Researcher: The site has a tryptophan in one of its loops, a broad aromatic surface facing the binder. The target is the broad specificity phosphatase PhoE from Propionibacteriales, and the binder is a nanobody.

Target: MTQMIHLVRHGRSAPDDARPAEEWPLHPDAGAGLTALRESGKLPVGARWFSSPEPKARATARALTGTSVGFVDGLREMTRPAQPWLGAQEWAALVRRCMSEPEVPAAPGWEAAAATADRVVGAVRRITDSCPDDDVVLVGHGTAWTLVVAALTRRPPDLQAWERLRMPDHCALRVDGEIAEIVSPWGAGEPVPDPS

Starting binder: QVQLQESGGGLVQAGGSLRVSCAASGRSVSTFSSAWFRQAPGKEREFLAAMNTRGSEEYGDSVRGRFTISRDYAKNSVDLQLDGLRPEDTAVYYCAAKVIRSNWHNPFIEIYWGQGTQVTVSS

Modelled complex:
């Protein structure tokens, strides 16, 4: 018995340095990418939908489906308190370090990557076990999904794929028992919106 | 783009006060987070104070209670009031601006720095 798992990264967020990232909403310009994904044919008909409770993930799920969405706290992003005054390159280096040293928090207050993987993979497994005859769509976050794909395919985290993730993005996995196979990789078929 | 120019440094006696100012051009000070740092010779750059876009203030432990960050919207500047100065406060004082942008991959942060102003505290 095989099951299809569709992982969706949330749409473009609206960063706000006065709030933690988990509170950021979707960017006002996020709609075009979400419409493109919704109309792509990549999302299954009749699937069960679940989402991280973070605002940008909830709003992404609502933009992509009219069916009910289960909110699952375990699908939230890696806990990463804001780091004062780090530019984009330094921040990305912290993320790469956490994946290369998964037992060690990359910065004060961060989850270690292994802890994030245990939490998010556990949540995904509980979801799929609860509806084994259904395909599922799970809306969540880039680092969390990179760790899920790695764990389910029994490969190291794919840092190149992580760096190329889009907002939104989609990956489809076929699960047969405890091992999954990527059947639609990240980044397929989505046009790149212009940066603002 | 944001360009930053510090001013107001100089020589002051221990126990005295100075006000350093960071004039911003290219963007209103209301649209970016601001901070002050300092660096003495042979030492790492030290965080002093920051103000986010909503006006919330943060201070480093070594200066809490002595230094005060503020904005002057008319001059488009971020100022740091230095009170109770000590010889160990001698350093080049730097202003920084943090602008958060978003693209289709990720949010990203751009940080702009001024050239610094020297503060020297004599005993």
């Amino acid at each position: 018995m095989t099951q299809m798992i569709h992982l969706v990264r949330h749409g473009r967020s609206a960063p706000d340095d006065a709030r933690p990232a988990e509170e950021w909403p979707l960017h006002p310009d996020a709609g075009a990418g979400l419409t493109a994904l919704r109309e792509s044919g990549k999302l299954p008909v009749g699937a069960r939908w679940f989402s991280s409770p973070e605002p940008k993930a909830r709003a992404t799920a609502r933009a992509l489906t009219g069916t009910s969405v289960g909110f699952v706290d375990g699908l939230r992003e890696m806990t990463r308190p804001a780091q004062p005054w780090l530019g984009a390159q330094e921040w990305a280096a912290l993320v790469r370090r956490c994946m290369s040293e998964p037992e060690v928090p990359a910065a004060p207050g961060w989850e270690a990557a292994a802890a994030t993987a245990d939490r998010v993979v556990g949540a995904v497994r509980r979801i799929t076990d609860s509806c084994p005859d259904d395909d599922v769509v799970l809306v969540g976050h880039g680092t969390a999904w990179t760790l899920v794909v790695a764990a389910l395919t029994r490969r190291p985290p794919d840092l190149q794929a992580w760096e190329r993730l889009r907002m939104p993005d989609h990956c489809a996995l076929r699960v047969d028992g405890e091992i999954a196979e990527i059947v639609s990789p990240w980044g397929a078929g989505e046009p790149v919106p212009d940066p603002s | 783009q944001v360009q930053l120019q510090e001013s107001g440094g100089g020589l002051v006696q221990a126990g005295g006060s100075l006000r350093v100012s960071c004039a911003a051009s290219g963007r209103s000070v209301s649209t970016f987070s601001s901070a002050w740092f300092r660096q003495a010779p042979g030492k790492e750059r030290e965080f002093l104070a920051a103000m986010n876009t909503r006006g919330s203030e943060e201070y480093g432990d070594s200066v809490r209670g002595r230094f005060t960050i503020s904005r002057d919207y008319a001059k488009n500047s971020v100022d740091l009031q230095l009170d109770g100065l000590r010889p160990e406060d001698t350093a080049v004082y730097y202003c920084a601006a943090k602008v958060i942008r978003s693209n289709w991959h990720n949010p990203f942060i751009e940080i702009y720095w001024g050239q610094g102003t020297q503060v020297t505290v004599s005993s």

How do they meet?

Modeller: That tryptophan is the target's Trp85, surrounded by binder Ser33, Ala35, Phe37, Ala96, Lys98 and Ile111. The binder's CDR2 meets target Asp16 and Asp17, while CDR3 reaches target Arg9 and Arg164 to Met167. Numbering is sequential along each chain, with no antibody scheme. All structures and binding effects here are computed, not measured.

Researcher: If the binder carries Lys98Val in CDR3, does it bind more strongly?

Modeller: No, it is predicted to weaken, so the starting design stays. Lysine lies against target Trp85, and short, branched valine may lack the reach. The variant has no reliable placement, so its contacts are uncertain.

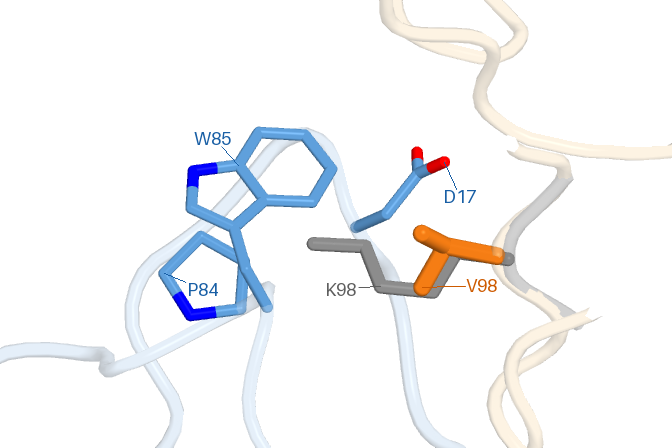
Lys98Val with target Asp17, Pro84 and Trp85, showing the old side chain in gray, the new in orange and target residues in blue. Dashes in these pictures mark polar contacts in a single prediction; the description keeps to bonds found in a majority of the models.

Researcher: How does Phe108Ile, also in CDR3, compare?

Modeller: Roughly level in the predictions, and it is not kept. Either side chain only grazes target Ala88. Binder Pro107 loses contact with target Met167, at no apparent cost.

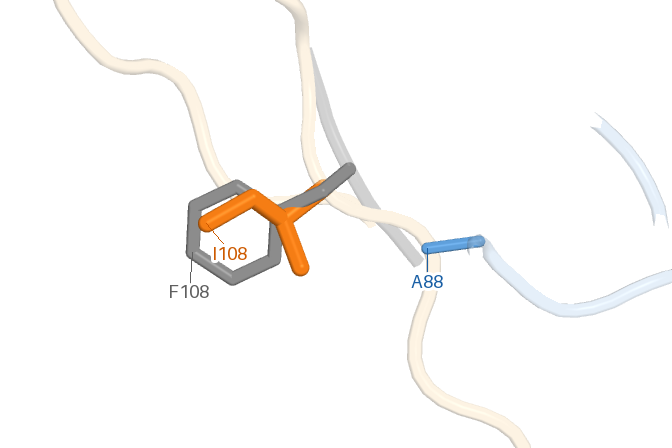
Phe108Ile with target Ala88.

Researcher: Tell me what Asn106Arg in CDR3 does to affinity.

Modeller: It raises predicted affinity, giving the best design so far. Asparagine hydrogen-bonds to target Arg9. Arginine instead bonds to the backbone of target Trp162 and Glu163 and rests against Glu163. Its length and hydrogen-bond donors seem to outweigh having a positive charge near Arg9.

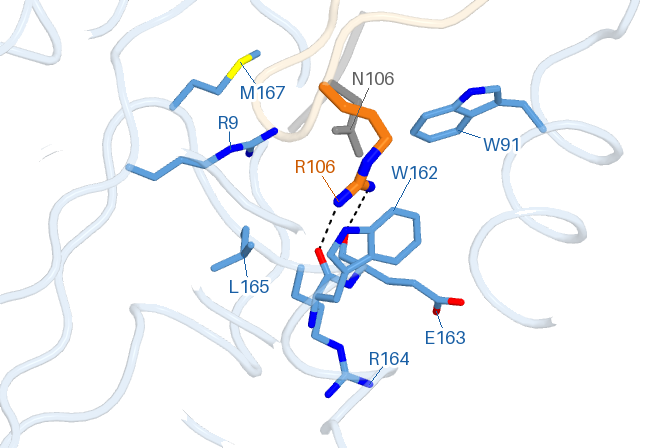
Asn106Arg with target Arg9, Trp162 and Glu163.

Researcher: Do Arg106Ser and Ile109Pro together in CDR3 improve binding?

Modeller: No, predicted binding is far worse, and both are dropped. Serine makes no lasting contact in place of arginine's. Proline retains the backbone bond to target Ala88 but loses isoleucine's contact with target Gly87. Binder Trp104 also leaves target Val192 to Asp194. The two changes' effects cannot be separated.

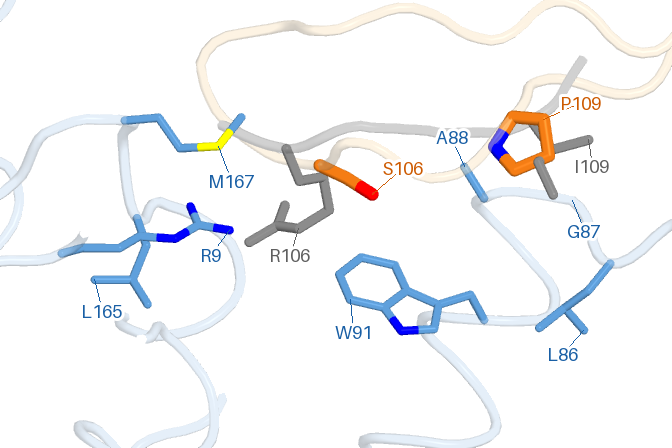
Arg106Ser and Ile109Pro with target Arg9, Gly87 and Ala88.

Researcher: Would you keep or drop Trp104Leu with Ile109Asn, both in CDR3?

Modeller: Keep them; predicted binding improves, making this the best design so far. Leucine gives up tryptophan's backbone bond to target Met167 and its contacts with Val192 to Asp194, only brushing the target. Asparagine trades the Gly87 contact for hydrogen bonds to the backbone of target Pro84 and Leu86. Binder Thr53 also gains a backbone bond to target Asp17. An amide plausibly suits that exposed loop backbone, but neither change can be credited alone.

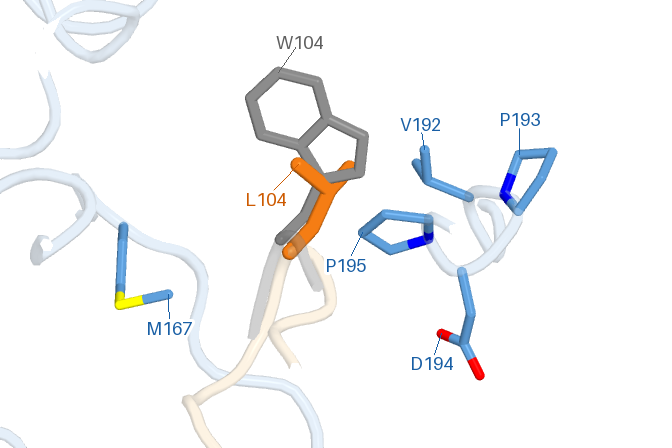
Trp104Leu with target Met167 and Val192 to Pro195.

Researcher: With Arg54His in CDR2, does binding get stronger?

Modeller: No, it is expected to stay about the same, so Arg54 remains. A salt bridge to target Asp16 becomes a hydrogen bond, contact with target Ala18 persists, and binder Asn52 meets target Asp17. Shedding a positive charge near target Arg19 may offset the lost bridge.

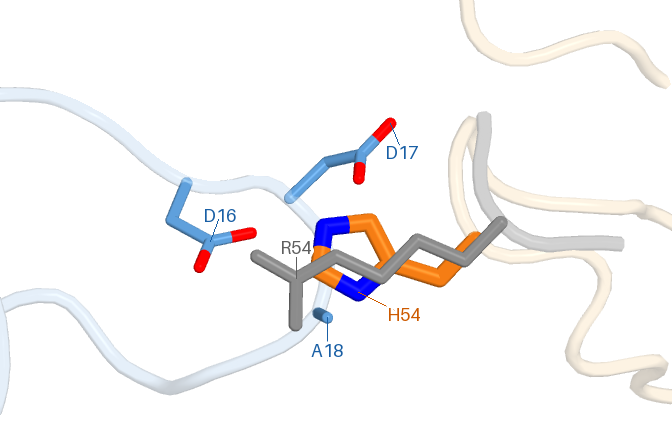
Arg54His with target Asp16, Asp17 and Ala18.

Researcher: How does Asn109Arg stack up against the best design so far?

Modeller: About even, as modelled, so Asn109 stays. The bonds to target Pro84 and Leu86 go, as do binder Thr53's contacts with target Asp17. Binder Lys98 gains a salt bridge to Asp17, and binder Pro107 meets target Pro15, which may compensate.

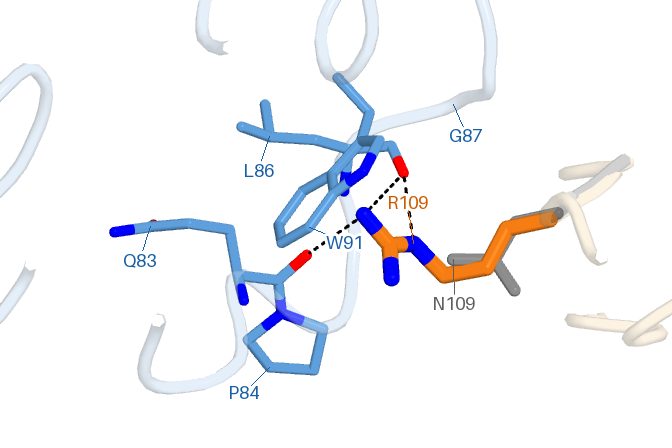
Asn109Arg with target Pro84, Leu86 and Gly87.

Researcher: What does Arg106Gly do to affinity?

Modeller: It lowers predicted affinity and is dropped. Without a side chain, glycine loses the bonds to target Trp162 and Glu163 and merely skims target Arg9 and Met167. Removing the charge near Arg9 apparently does not make up for that.

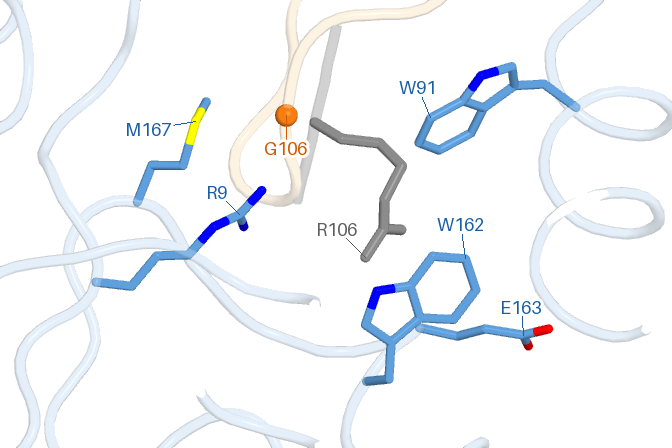
Arg106Gly with target Arg9, Trp162, Glu163 and Met167.

Researcher: Does Ser34Tyr in CDR1 make it bind better?

Modeller: No, predicted binding hardly moves, and Ser34 stays. Both residues have only marginal contact with target Trp85, so the added ring seems to find no partner.

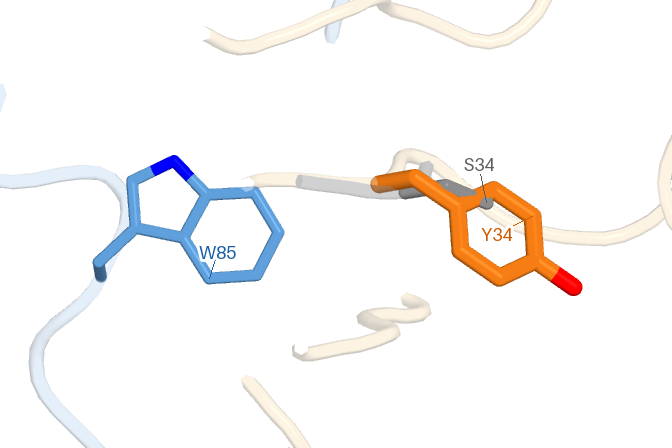
Ser34Tyr with target Trp85.

Researcher: Keep or drop Ile100Pro with Ile111Ser, both in CDR3?

Modeller: Drop them; predicted binding suffers badly. Proline keeps isoleucine's contact with target Pro15 but loses Asp17. Serine still touches target Trp85 and Leu86 and adds bonds to the Leu86 backbone. However, the binder shifts, and its His105 loses hold of target Arg9 and Arg164. That may outweigh the new bonds, though either change could be responsible.

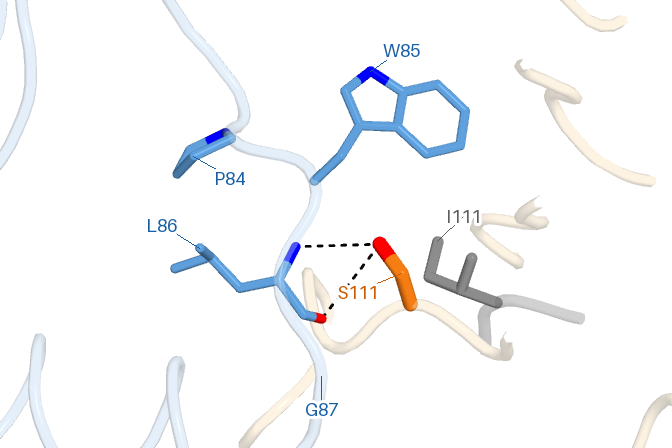
Ile111Ser with target Trp85 and Leu86.

Researcher: If it carries Thr53Asp in CDR2 and Asn109Ile, does binding strengthen?

Modeller: No, the prediction is weaker binding, so neither stays. Threonine hydrogen-bonds to target Asp17, whereas aspartate makes no stable contact, perhaps through charge repulsion. Isoleucine cannot make asparagine's side-chain bonds to target Pro84 and Leu86. Asn109Arg loses similar contacts without penalty, though, so lost contacts alone don't explain this.

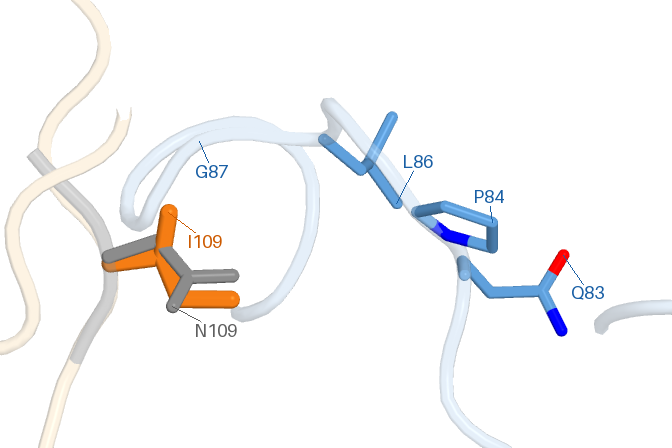
Asn109Ile with target Pro84, Leu86 and Gly87.

Researcher: Where does Arg106Gln stand against the best design so far?

Modeller: Behind it in predicted binding, so Arg106 stays. Glutamine can donate hydrogen bonds, but it is shorter and uncharged. It makes only glancing contacts and misses the backbone of target Trp162 and Glu163, which suggests polarity alone is insufficient.

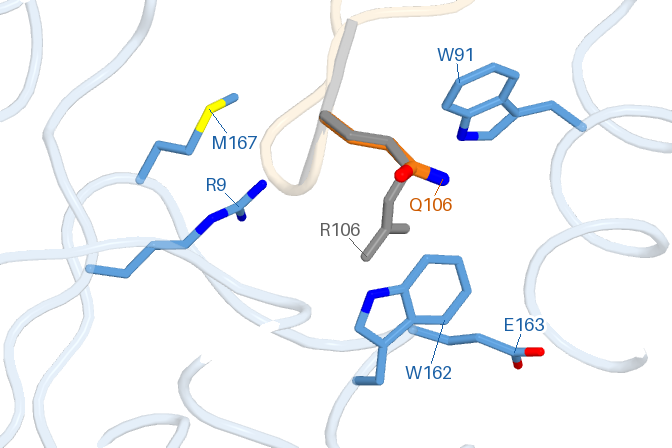
Arg106Gln with target Arg9, Trp162 and Glu163.

Researcher: Tell me how Ala96Phe, at the base of CDR3, affects affinity.

Modeller: Computed affinity falls, so Ala96 stays. Phenylalanine touches target Trp85, as alanine does, and binder Phe47 joins in. But binder Lys98 and Ile111 lose Trp85, and binder Asn109 loses its bond to target Pro84. The ring probably crowds a pocket that already fits.

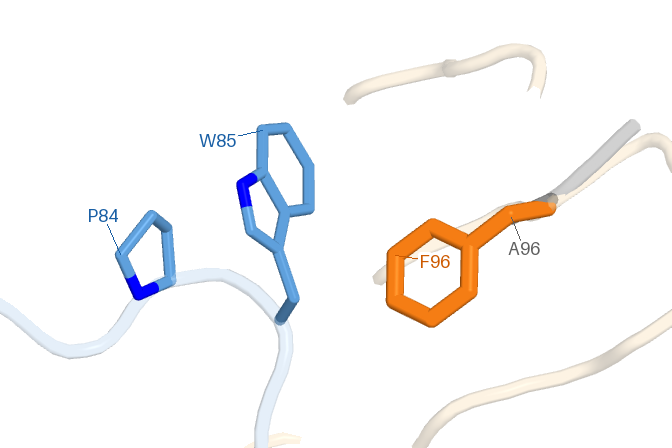
Ala96Phe with target Pro84 and Trp85.

Researcher: Does Ala50Ser in CDR2 with Ala97Val in CDR3 help binding?

Modeller: No, predicted binding is much the same, and neither is kept. Both positions sit at the fringe of target Trp85 before and after, and neither the hydroxyl nor the extra bulk adds a contact.

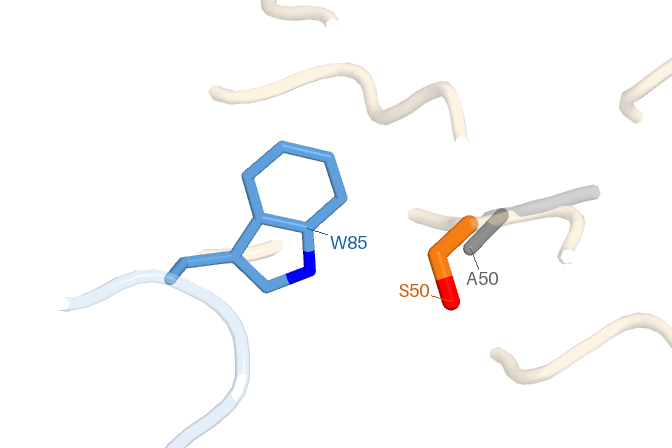
Ala50Ser with target Trp85.

Researcher: Would you keep Arg54His combined with Lys98Arg?

Modeller: Yes; predicted binding improves, and this becomes the best design so far. Histidine again replaces the salt bridge to target Asp16 with a hydrogen bond. Arginine preserves lysine's contacts with target Pro84 and Trp85 and adds a bond to the Pro84 backbone. Since Arg54His alone is neutral on the same design, the gain probably comes from Lys98Arg, by itself or in combination.

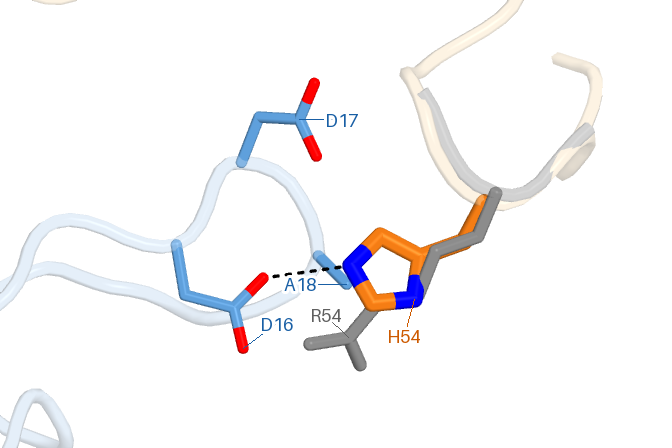
Arg54His with target Asp16, Asp17 and Ala18.

Researcher: With His54Pro and Arg106Met, does binding get stronger?

Modeller: No, it is predicted to weaken sharply, so both are dropped. Proline loses histidine's bond to target Asp16. Methionine is long but has no side-chain donors, and it lies against target Trp91 instead of Trp162 and Glu163. Binder Arg98 gains a salt bridge to target Asp17, apparently too little to compensate. Either change, or both, may cause the loss.

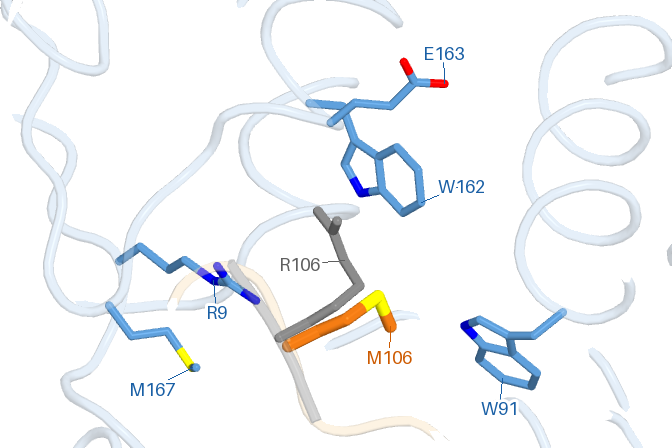
Arg106Met with target Trp91, Trp162 and Glu163.

Researcher: Which design is best overall?

Modeller: The one with Arg54His, Lys98Arg, Trp104Leu, Asn106Arg and Ile109Asn. Its interface is confidently modelled, and its predicted binding is far better than the starting design's.

Final binder: QVQLQESGGGLVQAGGSLRVSCAASGRSVSTFSSAWFRQAPGKEREFLAAMNTHGSEEYGDSVRGRFTISRDYAKNSVDLQLDGLRPEDTAVYYCAARVIRSNLHRPFNEIYWGQGTQVTVSS

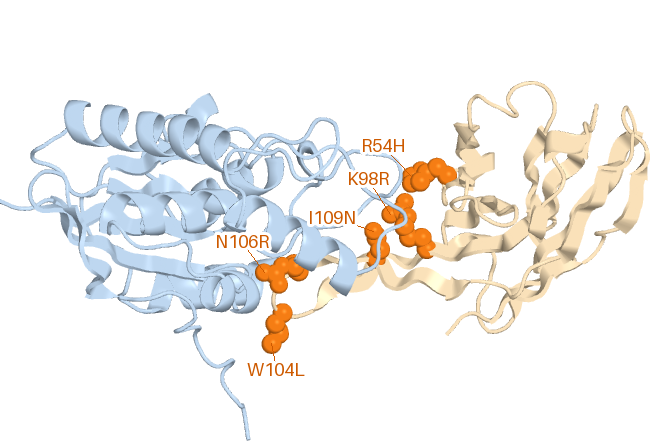
The whole final complex, with the target pale blue, the binder pale orange and side chains that differ from the start as orange spheres.

Researcher: What does this target want from a binder?

Modeller: The predictions favor a snug pocket for target Trp85, lined by binder Ser33, Ala35, Phe37 and Ile111, with a small residue at 96 and a long one, preferably arginine, at 98. They also favor side chains that hydrogen-bond to the target's backbone. Arginine at binder 106 is the clearest case, supported by His105. Asparagine suits binder 109, although arginine does about as well.

Near target Asp16 and Asp17, they favor binder Thr53 and histidine or arginine at 54, with Ile100 against target Pro15. Binder 104 need not be tryptophan, and the changes at 34, 50, 97 and 108 matter little.

They argue against bulk at binder 96, valine at 98 and replacing Arg106. Aspartate at 53, serine at 111 and proline at 54, 100 or 109 also warrant caution, though each appears only in a pair of changes.